# Fitting a nanobody to a DUF2249 domain, step by step

A phenylalanine sits on a helix just beyond a run of prolines, with greasy side chains and charged residues nearby. It marks our site on a DUF2249 domain-containing protein from Pseudomonadota. The structures and binding effects here are all computed predictions, not measurements.

Target: METLDVRGLPPPEPFERIMAALDVLPAGEALEVLIHREPFPLYDWLRERGWAWTAKREDFSGYEQFRLHIAAAGQTS

Starting nanobody: QVQLQESGGGLVQAGGSLRLSCAASGSILSLYIVGWYRQAPGKQREFVAISYGGRTDLAGSVKGRFTISRDNAKNTVYLQMNSLEPEDTAVYYCNVMDLFESYWGQGTQVTVSA

This is the structural model for those sequences.
Amino acid sequence: METLDVRGLPPPEPFERIMAALDVLPAGEALEVLIHREPFPLYDWLRERGWAWTAKREDFSGYEQFRLHIAAAGQTS
Amino acid sequence: QVQLQESGGGLVQAGGSLRLSCAASGSILSLYIVGWYRQAPGKQREFVAISYGGRTDLAGSVKGRFTISRDNAKNTVYLQMNSLEPEDTAVYYCNVMDLFESYWGQGTQVTVSA
Repeated sequence: METLDVRGLPPPEPFERIMAALDVLPAGEALEVLIHREPFPLYDWLRERGWAWTAKREDFSGYEQFRLHIAAAGQTS
Repeated sequence: QVQLQESGGGLVQAGGSLRLSCAASGSILSLYIVGWYRQAPGKQREFVAISYGGRTDLAGSVKGRFTISRDNAKNTVYLQMNSLEPEDTAVYYCNVMDLFESYWGQGTQVTVSA
């Protein structure tokens, strides 16, 4: 699983890097992304493009981050 | 705080062409991924095209017929639609977004008659 850290990058670079990583993501693999704020527009985009994801808010002293795991939406049985 | 205004929609016969424009307030396009989406009556809004990082991506149903472009100097996004089919009938929306902000225009109606 590849981890992509986009925290602190200037827009639109964080979103562009996520899209580029997903374009080349091998079948059956997942992308892990670290982001410094909750990325609600990314969730809408992922849904519309057929990606499944989980998001976990991680709190540390003085800051927070969001860890996403993104993979192609599952298939029916 | 970003305002988007679409134009160029209308009624066209199958096989025809239209060019949609989306004018954005301020000098913002270099900060956003830009795109076009559409919504036919009774359906969910669907992806049509996006432009990001020197790339473009198109929905499979419009690939080869539609082209997205942007002119950052004019702060405008375009959708060139060729070989239109009745199933392309929808309200077309311009969108700009980054991870944290997303802005939509009010939409322009495209109607393709047989």

Numbering is sequential along each chain rather than by an antibody scheme. Every mutation is in the nanobody, and a script chooses them. Each step is compared with the baseline, the best design so far.

## Step 1: Y52->V

Problem: Does the nanobody bind better with Y52->V in CDR2?

Solution: No, predicted binding is worse. Valine still meets the target's E16 and M19, and the binder's R55 reaches M19 too. But the binder's I33 loses both residues, and its L99 loses target I18. The smaller side chain may unsettle the surrounding packing in this setting, so tyrosine stays.

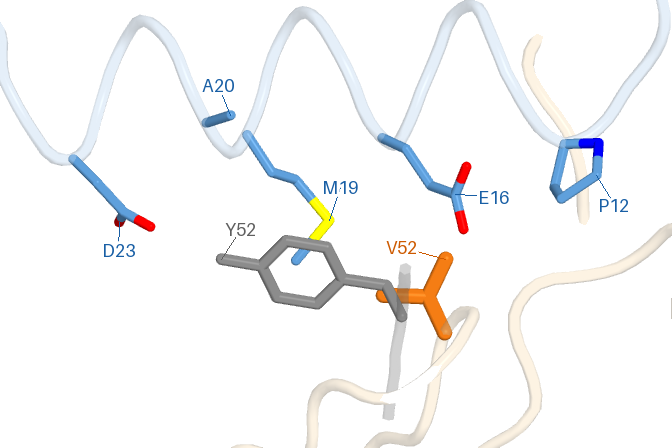
Y52->V near target E16 and M19, with the old side chain gray, the new one orange and target residues blue. In every panel, a dashed line is a polar contact in that particular model; some don't hold up in repeat predictions, and the text doesn't count them.

## Step 2: S102->R

Problem: Does S102->R in CDR3 damage the interface?

Solution: No, it is predicted to benefit binding. Serine rests against target P41. Arginine keeps that contact and forms a salt bridge with target E48, which also gains a hydrogen bond from the binder's framework Y37. A long, positive side chain seems to suit this acidic helix. R102 joins the baseline.

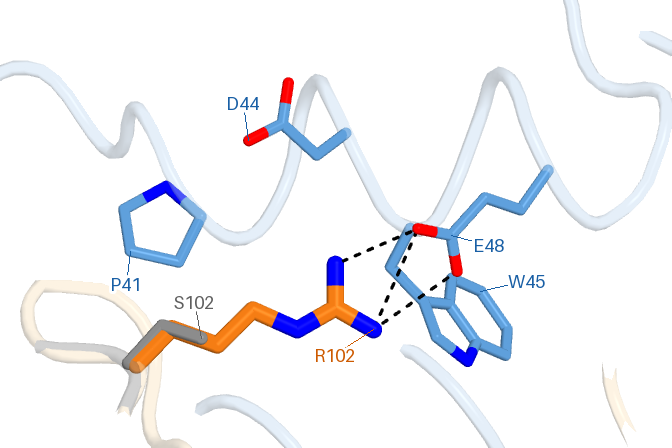
S102->R beside target P41, D44, W45 and E48.

## Step 3: Y52->L, F100->W, R102->I

Problem: How does Y52->L in CDR2, with F100->W and R102->I in CDR3, change binding?

Solution: It sharply erodes predicted binding, leaving no reliable model of the complex. In the baseline, F100 lies along the target from I35 to P39, where tryptophan may be too bulky. Isoleucine cannot make the E48 salt bridge, and leucine replaces the ring against target E16 and M19. Their effects cannot be separated, and none is kept.

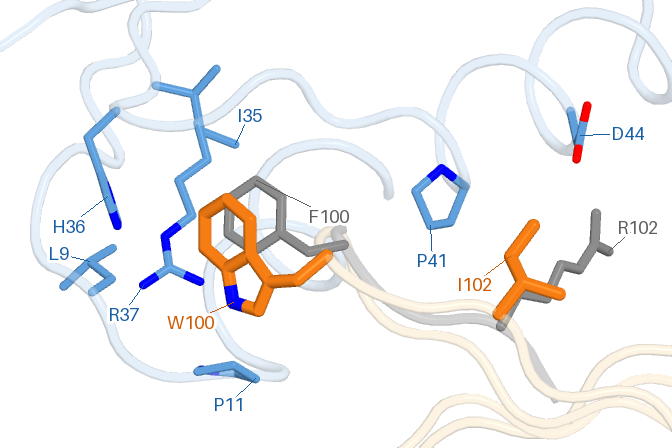
F100->W and R102->I near target I35, H36, R37 and P41.

## Step 4: L31->I, D98->L, L99->I

Problem: Is a variant with L31->I in CDR1, plus D98->L and L99->I in CDR3, preferred over the baseline?

Solution: No, the baseline is predicted to bind far better. L99 sits in a hydrophobic pocket formed by target P14, F15, I18, I35 and L42. Isoleucine branches closer to the backbone, and it loses I18 while picking up P39. L98 adds target P12 to its P11 contact, and position 31 remains marginal. A poorer pocket fit is a plausible cause, though unproven.

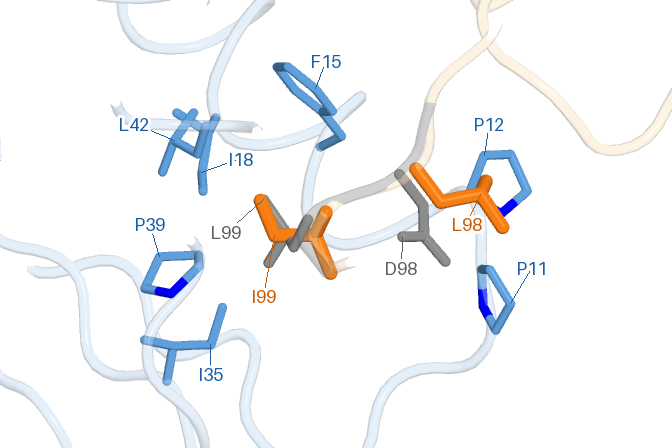
L99->I and D98->L among target P11, P12, F15, I18 and L42.

## Step 5: Y32->R, D57->N, L99->I

Problem: What's the likely effect of Y32->R in CDR1, D57->N in CDR2 and L99->I in CDR3?

Solution: Likely a large loss in binding, with no dependable docked structure. Y32 only grazes target P12, but D57 forms a salt bridge with target R49 that neutral asparagine cannot make. Isoleucine at 99 is again a suspect, and again it is not tested alone. The baseline stands.

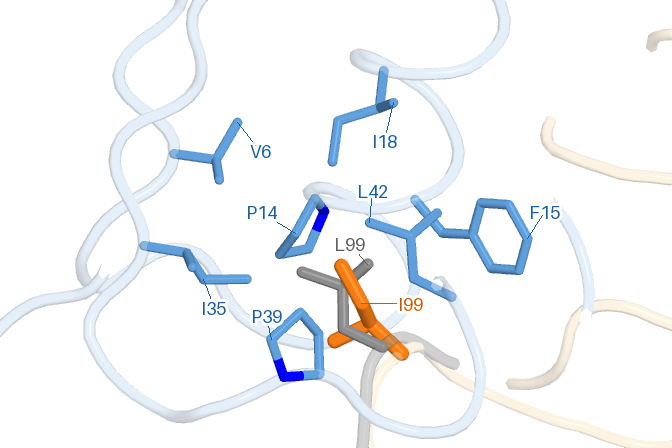
L99->I beside target P14, F15, I18, I35 and L42.

## Step 6: L99->F

Problem: Does the nanobody bind better with L99->F alone in CDR3?

Solution: No, predicted binding is far worse, and the nanobody has no convincing position on the target. Phenylalanine is hydrophobic like leucine, but larger and more rigid. The pocket around target F15 and I35 appears to select for shape as well as greasiness. Leucine stays.

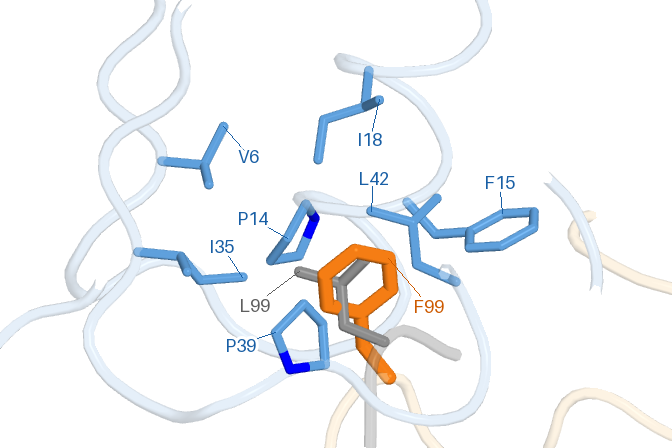
L99->F near target V6, F15, I18, I35 and P39.

## Step 7: I33->G, Y52->V, D57->S

Problem: Does I33->G in CDR1, with Y52->V and D57->S in CDR2, damage the interface?

Solution: No, it likely benefits binding. Glycine gives up isoleucine's packing against target F15, E16 and M19, but V52 now covers that patch and the binder's I50 also reaches F15. S57 trades the salt bridge with target R49 for a hydrogen bond. The backbone hydrogen bond to E16 moves from binder G53 to G54, R55 gains contact with E16, and D98 comes off target P11.

Y52->V alone lowered predicted binding in step 1, so context matters. Perhaps removing the side chain at 33 lets CDR2 settle closer. All three mutations carry forward.

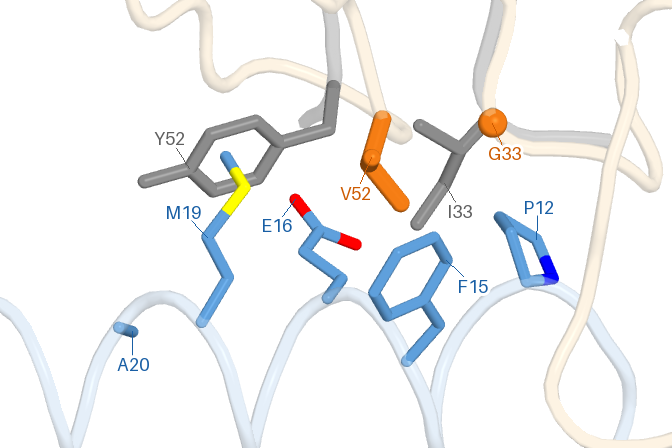
Y52->V and I33->G beside target F15, E16 and M19.

## Step 8: V52->N, F100->Y, R102->T

Problem: How does V52->N in CDR2, with F100->Y and R102->T in CDR3, change binding?

Solution: Predicted binding collapses, and the docking becomes uncertain. Asparagine brings a polar group to the spot facing target F15 and M19. Tyrosine adds a hydroxyl to the ring that lies along I35 to P39, and threonine removes the charge paired with E48. Any of these could contribute, and all are dropped.

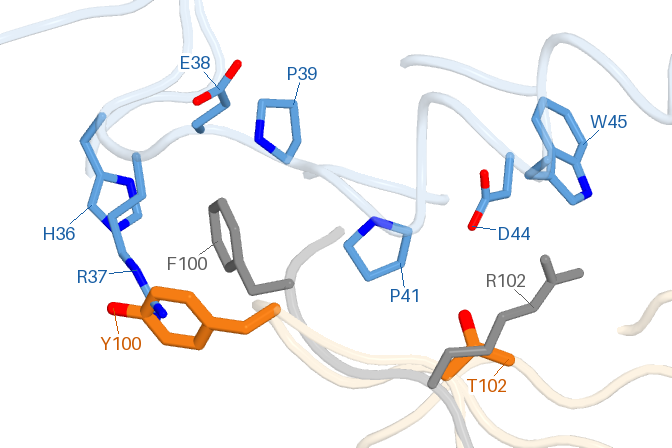
F100->Y and R102->T, overlaid on the baseline's pose, near target R37, P39 and P41.

## Step 9: G53->Q, L99->T, R102->K

Problem: Would a variant with G53->Q in CDR2, plus L99->T and R102->K in CDR3, be preferred?

Solution: No, the prediction strongly favors the baseline and cannot place the variant reliably. Small, polar threonine probably underfills leucine's pocket. Glutamine adds bulk where glycine skims target P12 and E16. Lysine preserves the positive charge, but this combination cannot show whether it could replace arginine.

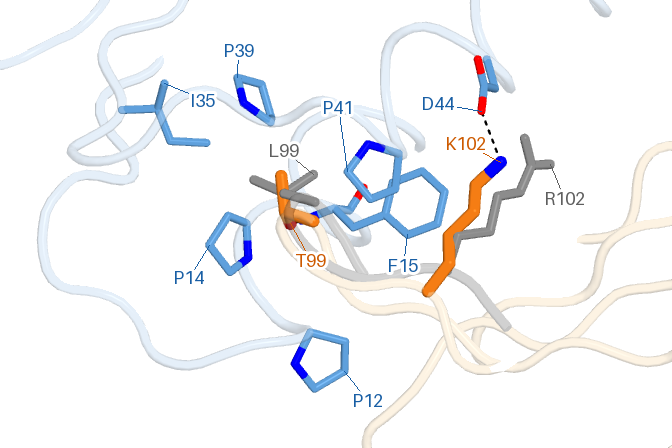
L99->T and R102->K near target P14, F15, I35 and P41.

## Step 10: L31->I, G53->N, R55->N

Problem: What's the likely effect of L31->I in CDR1, with G53->N and R55->N in CDR2?

Solution: Likely a steep loss in binding, with no trustworthy arrangement of the two chains. R55 lies across target E16, M19 and A20 and forms a salt bridge with D23. Asparagine lacks that reach and charge. The loss of flexible G53, or the reshaped side chain at 31 beside target P11, could also matter. Nothing is kept.

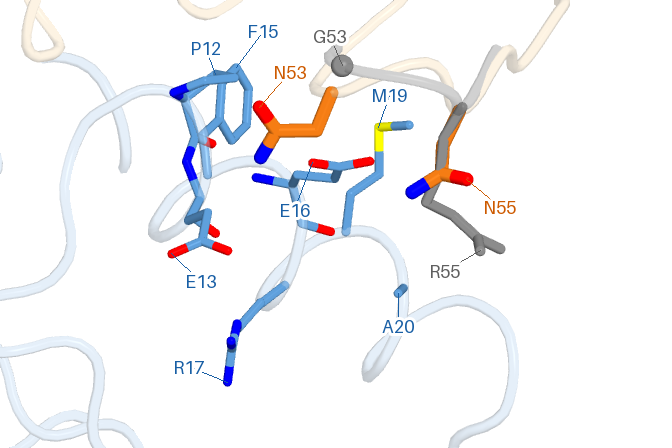
R55->N and G53->N, overlaid on the baseline's pose, near target E16, M19 and A20.

## Step 11: S30->T, D98->E, F100->L

Problem: Does the nanobody bind better with S30->T in CDR1, plus D98->E and F100->L in CDR3?

Solution: No, it is predicted to bind far worse, and no clear binding mode emerges. S30 only brushes target P12, as D98 does F15 and P41. That makes F100->L the natural suspect, since leucine offers no broad, flat face to target I35 through P39. The baseline is unchanged.

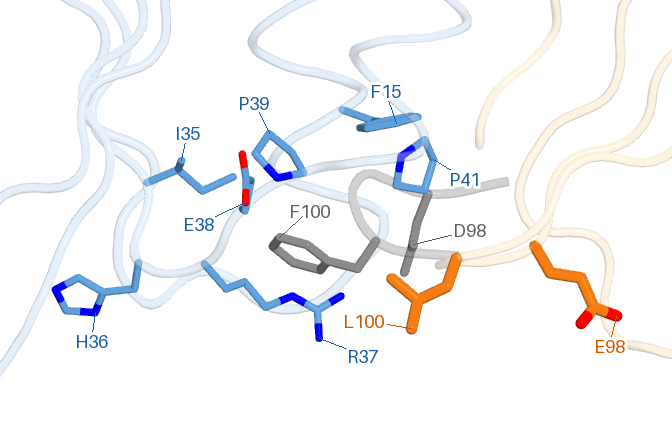
F100->L and D98->E near target F15, I35, R37 and P39.

## Step 12: I28->S, L58->Y, D98->S

Problem: Does combining I28->S in CDR1, L58->Y in CDR2 and D98->S in CDR3 damage the interface?

Solution: No, predicted binding improves. Positions 28 and 58 have no lasting contact with the target before or after. D98 grazes target F15 and P41, and serine grazes only P41. Shedding a negative charge near an acidic target might help, but the contacts do not explain the gain. All three join the baseline.

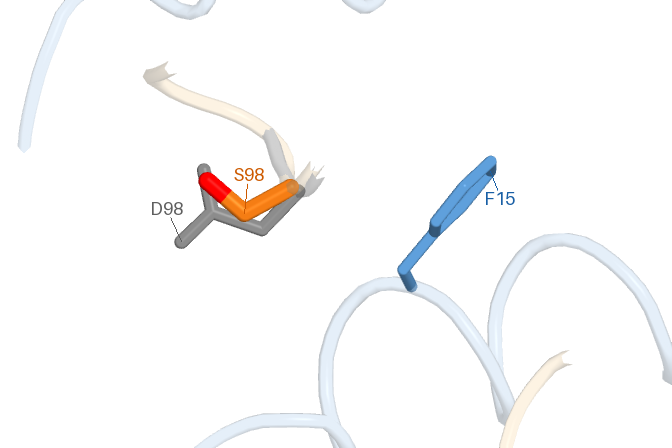
D98->S near target F15.

## Step 13: L99->F

Problem: How does L99->F in CDR3 change binding on the updated baseline?

Solution: It again erodes predicted binding severely. This time the model shows the ring keeping leucine's partners and adding target V6 and P39, while the binder's F100 loses target I35. The larger residue may be crowding its neighbor. Touching more of the target need not mean fitting it better, and leucine stays.

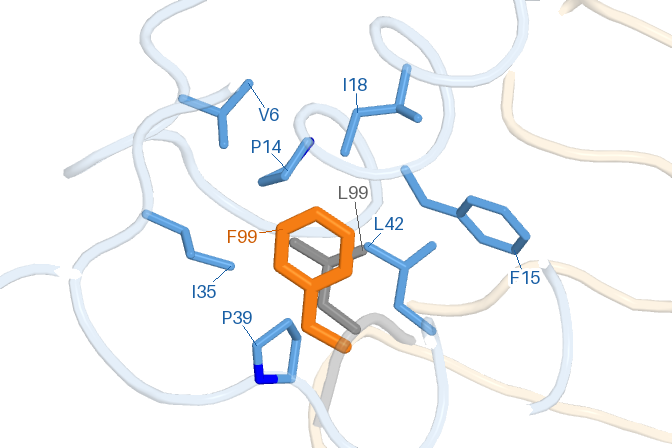
L99->F among target V6, P14, F15, I35 and P39.

## Step 14: L31->D, Y58->V, R102->T

Problem: Is a variant with L31->D in CDR1, Y58->V in CDR2 and R102->T in CDR3 preferred?

Solution: No, the baseline is expected to bind much better. T102 rests on target P41 but loses the salt bridge with E48, and the hydrogen bond from binder Y37 goes too. The binder's R45 pairs with E48 instead, apparently without making up the loss. D31 also sets a charge against nonpolar target P11, while V58 just brushes R49, so the blame may be shared.

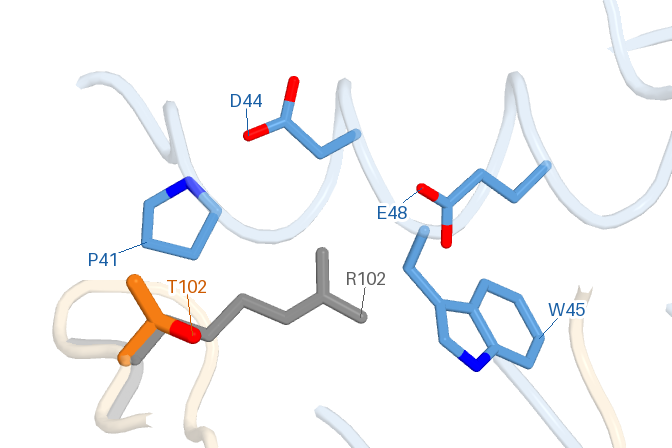
R102->T beside target P41, W45 and E48.

## Step 15: S57->G, F100->G, R102->H

Problem: What's the likely effect of S57->G in CDR2, with F100->G and R102->H in CDR3?

Solution: Likely a large loss in binding, with the complex left unresolved. The glycines remove the hydroxyl that bonds to target R49 and the ring that covers I35 to P39. Histidine, shorter and mostly neutral, is probably a weak partner for E48. All three are discarded.

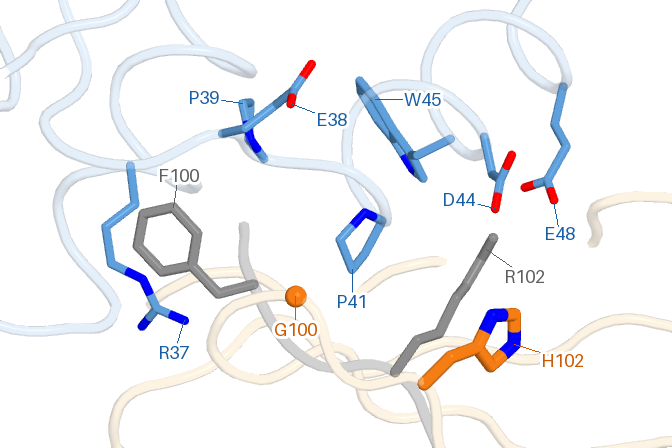
F100->G and R102->H, overlaid on the baseline's pose, near target R37, P39 and E48.

## Step 16: L31->F

Problem: Does the nanobody bind better with L31->F in CDR1?

Solution: No, predicted binding is about the same. Leucine lightly touches target P11 and P12, while phenylalanine sits against P11. Aromatic rings often pair well with proline, but this peripheral contact seems to add little. The baseline keeps leucine.

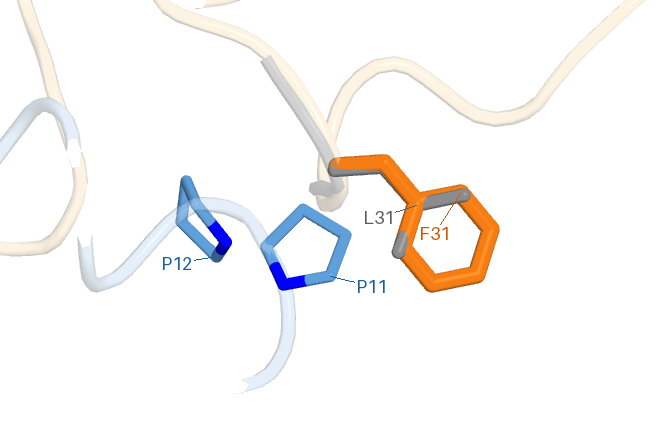
L31->F beside target P11 and P12.

## What this target wants

The best design comes from step 12 and carries I28->S, I33->G, Y52->V, D57->S, L58->Y, D98->S and S102->R. Its modelled interface is confident, and its predicted binding is far better than the starting nanobody's.

Final nanobody: QVQLQESGGGLVQAGGSLRLSCAASGSSLSLYGVGWYRQAPGKQREFVAISVGGRTSYAGSVKGRFTISRDNAKNTVYLQMNSLEPEDTAVYYCNVMSLFERYWGQGTQVTVSA

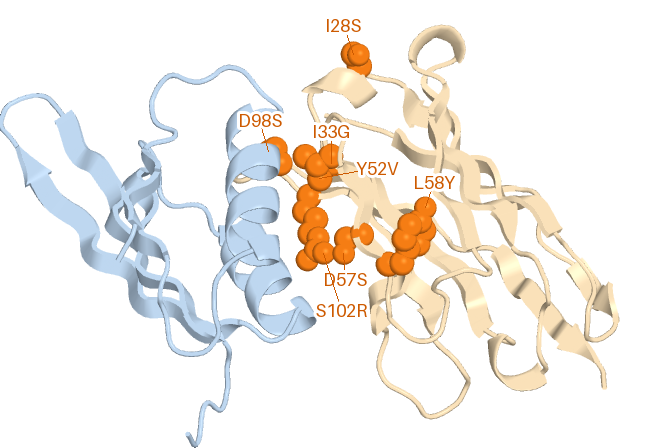
The final complex, with the target pale blue, the nanobody pale orange and the side chains that differ from the start as orange spheres.

The predictions favor a hydrophobic center built around target F15. The binder's L99 fills the pocket beside it, F100 lies along I35 to P39, and M97 meets F15, P41 and W45. I50 and V52 cover F15 and M19, with valine favored only in the company of G33 and S57.

Around that center, the predictions favor matched polar partners. The binder's R102 and Y37 engage target E48, R55 pairs with D23, and the G54 backbone bonds to E16. Target R49 takes a hydrogen bond from S57 and rests against framework F47.

The clearest thing to avoid is phenylalanine at 99, which sharply lowers predicted binding on both baselines tested. Other replacements for L99, F100, R55 or R102 also fare badly, though only in combinations, so that warning is less certain. The predictions favor preserving the shape of the hydrophobic core and the long, positive side chains at its edges.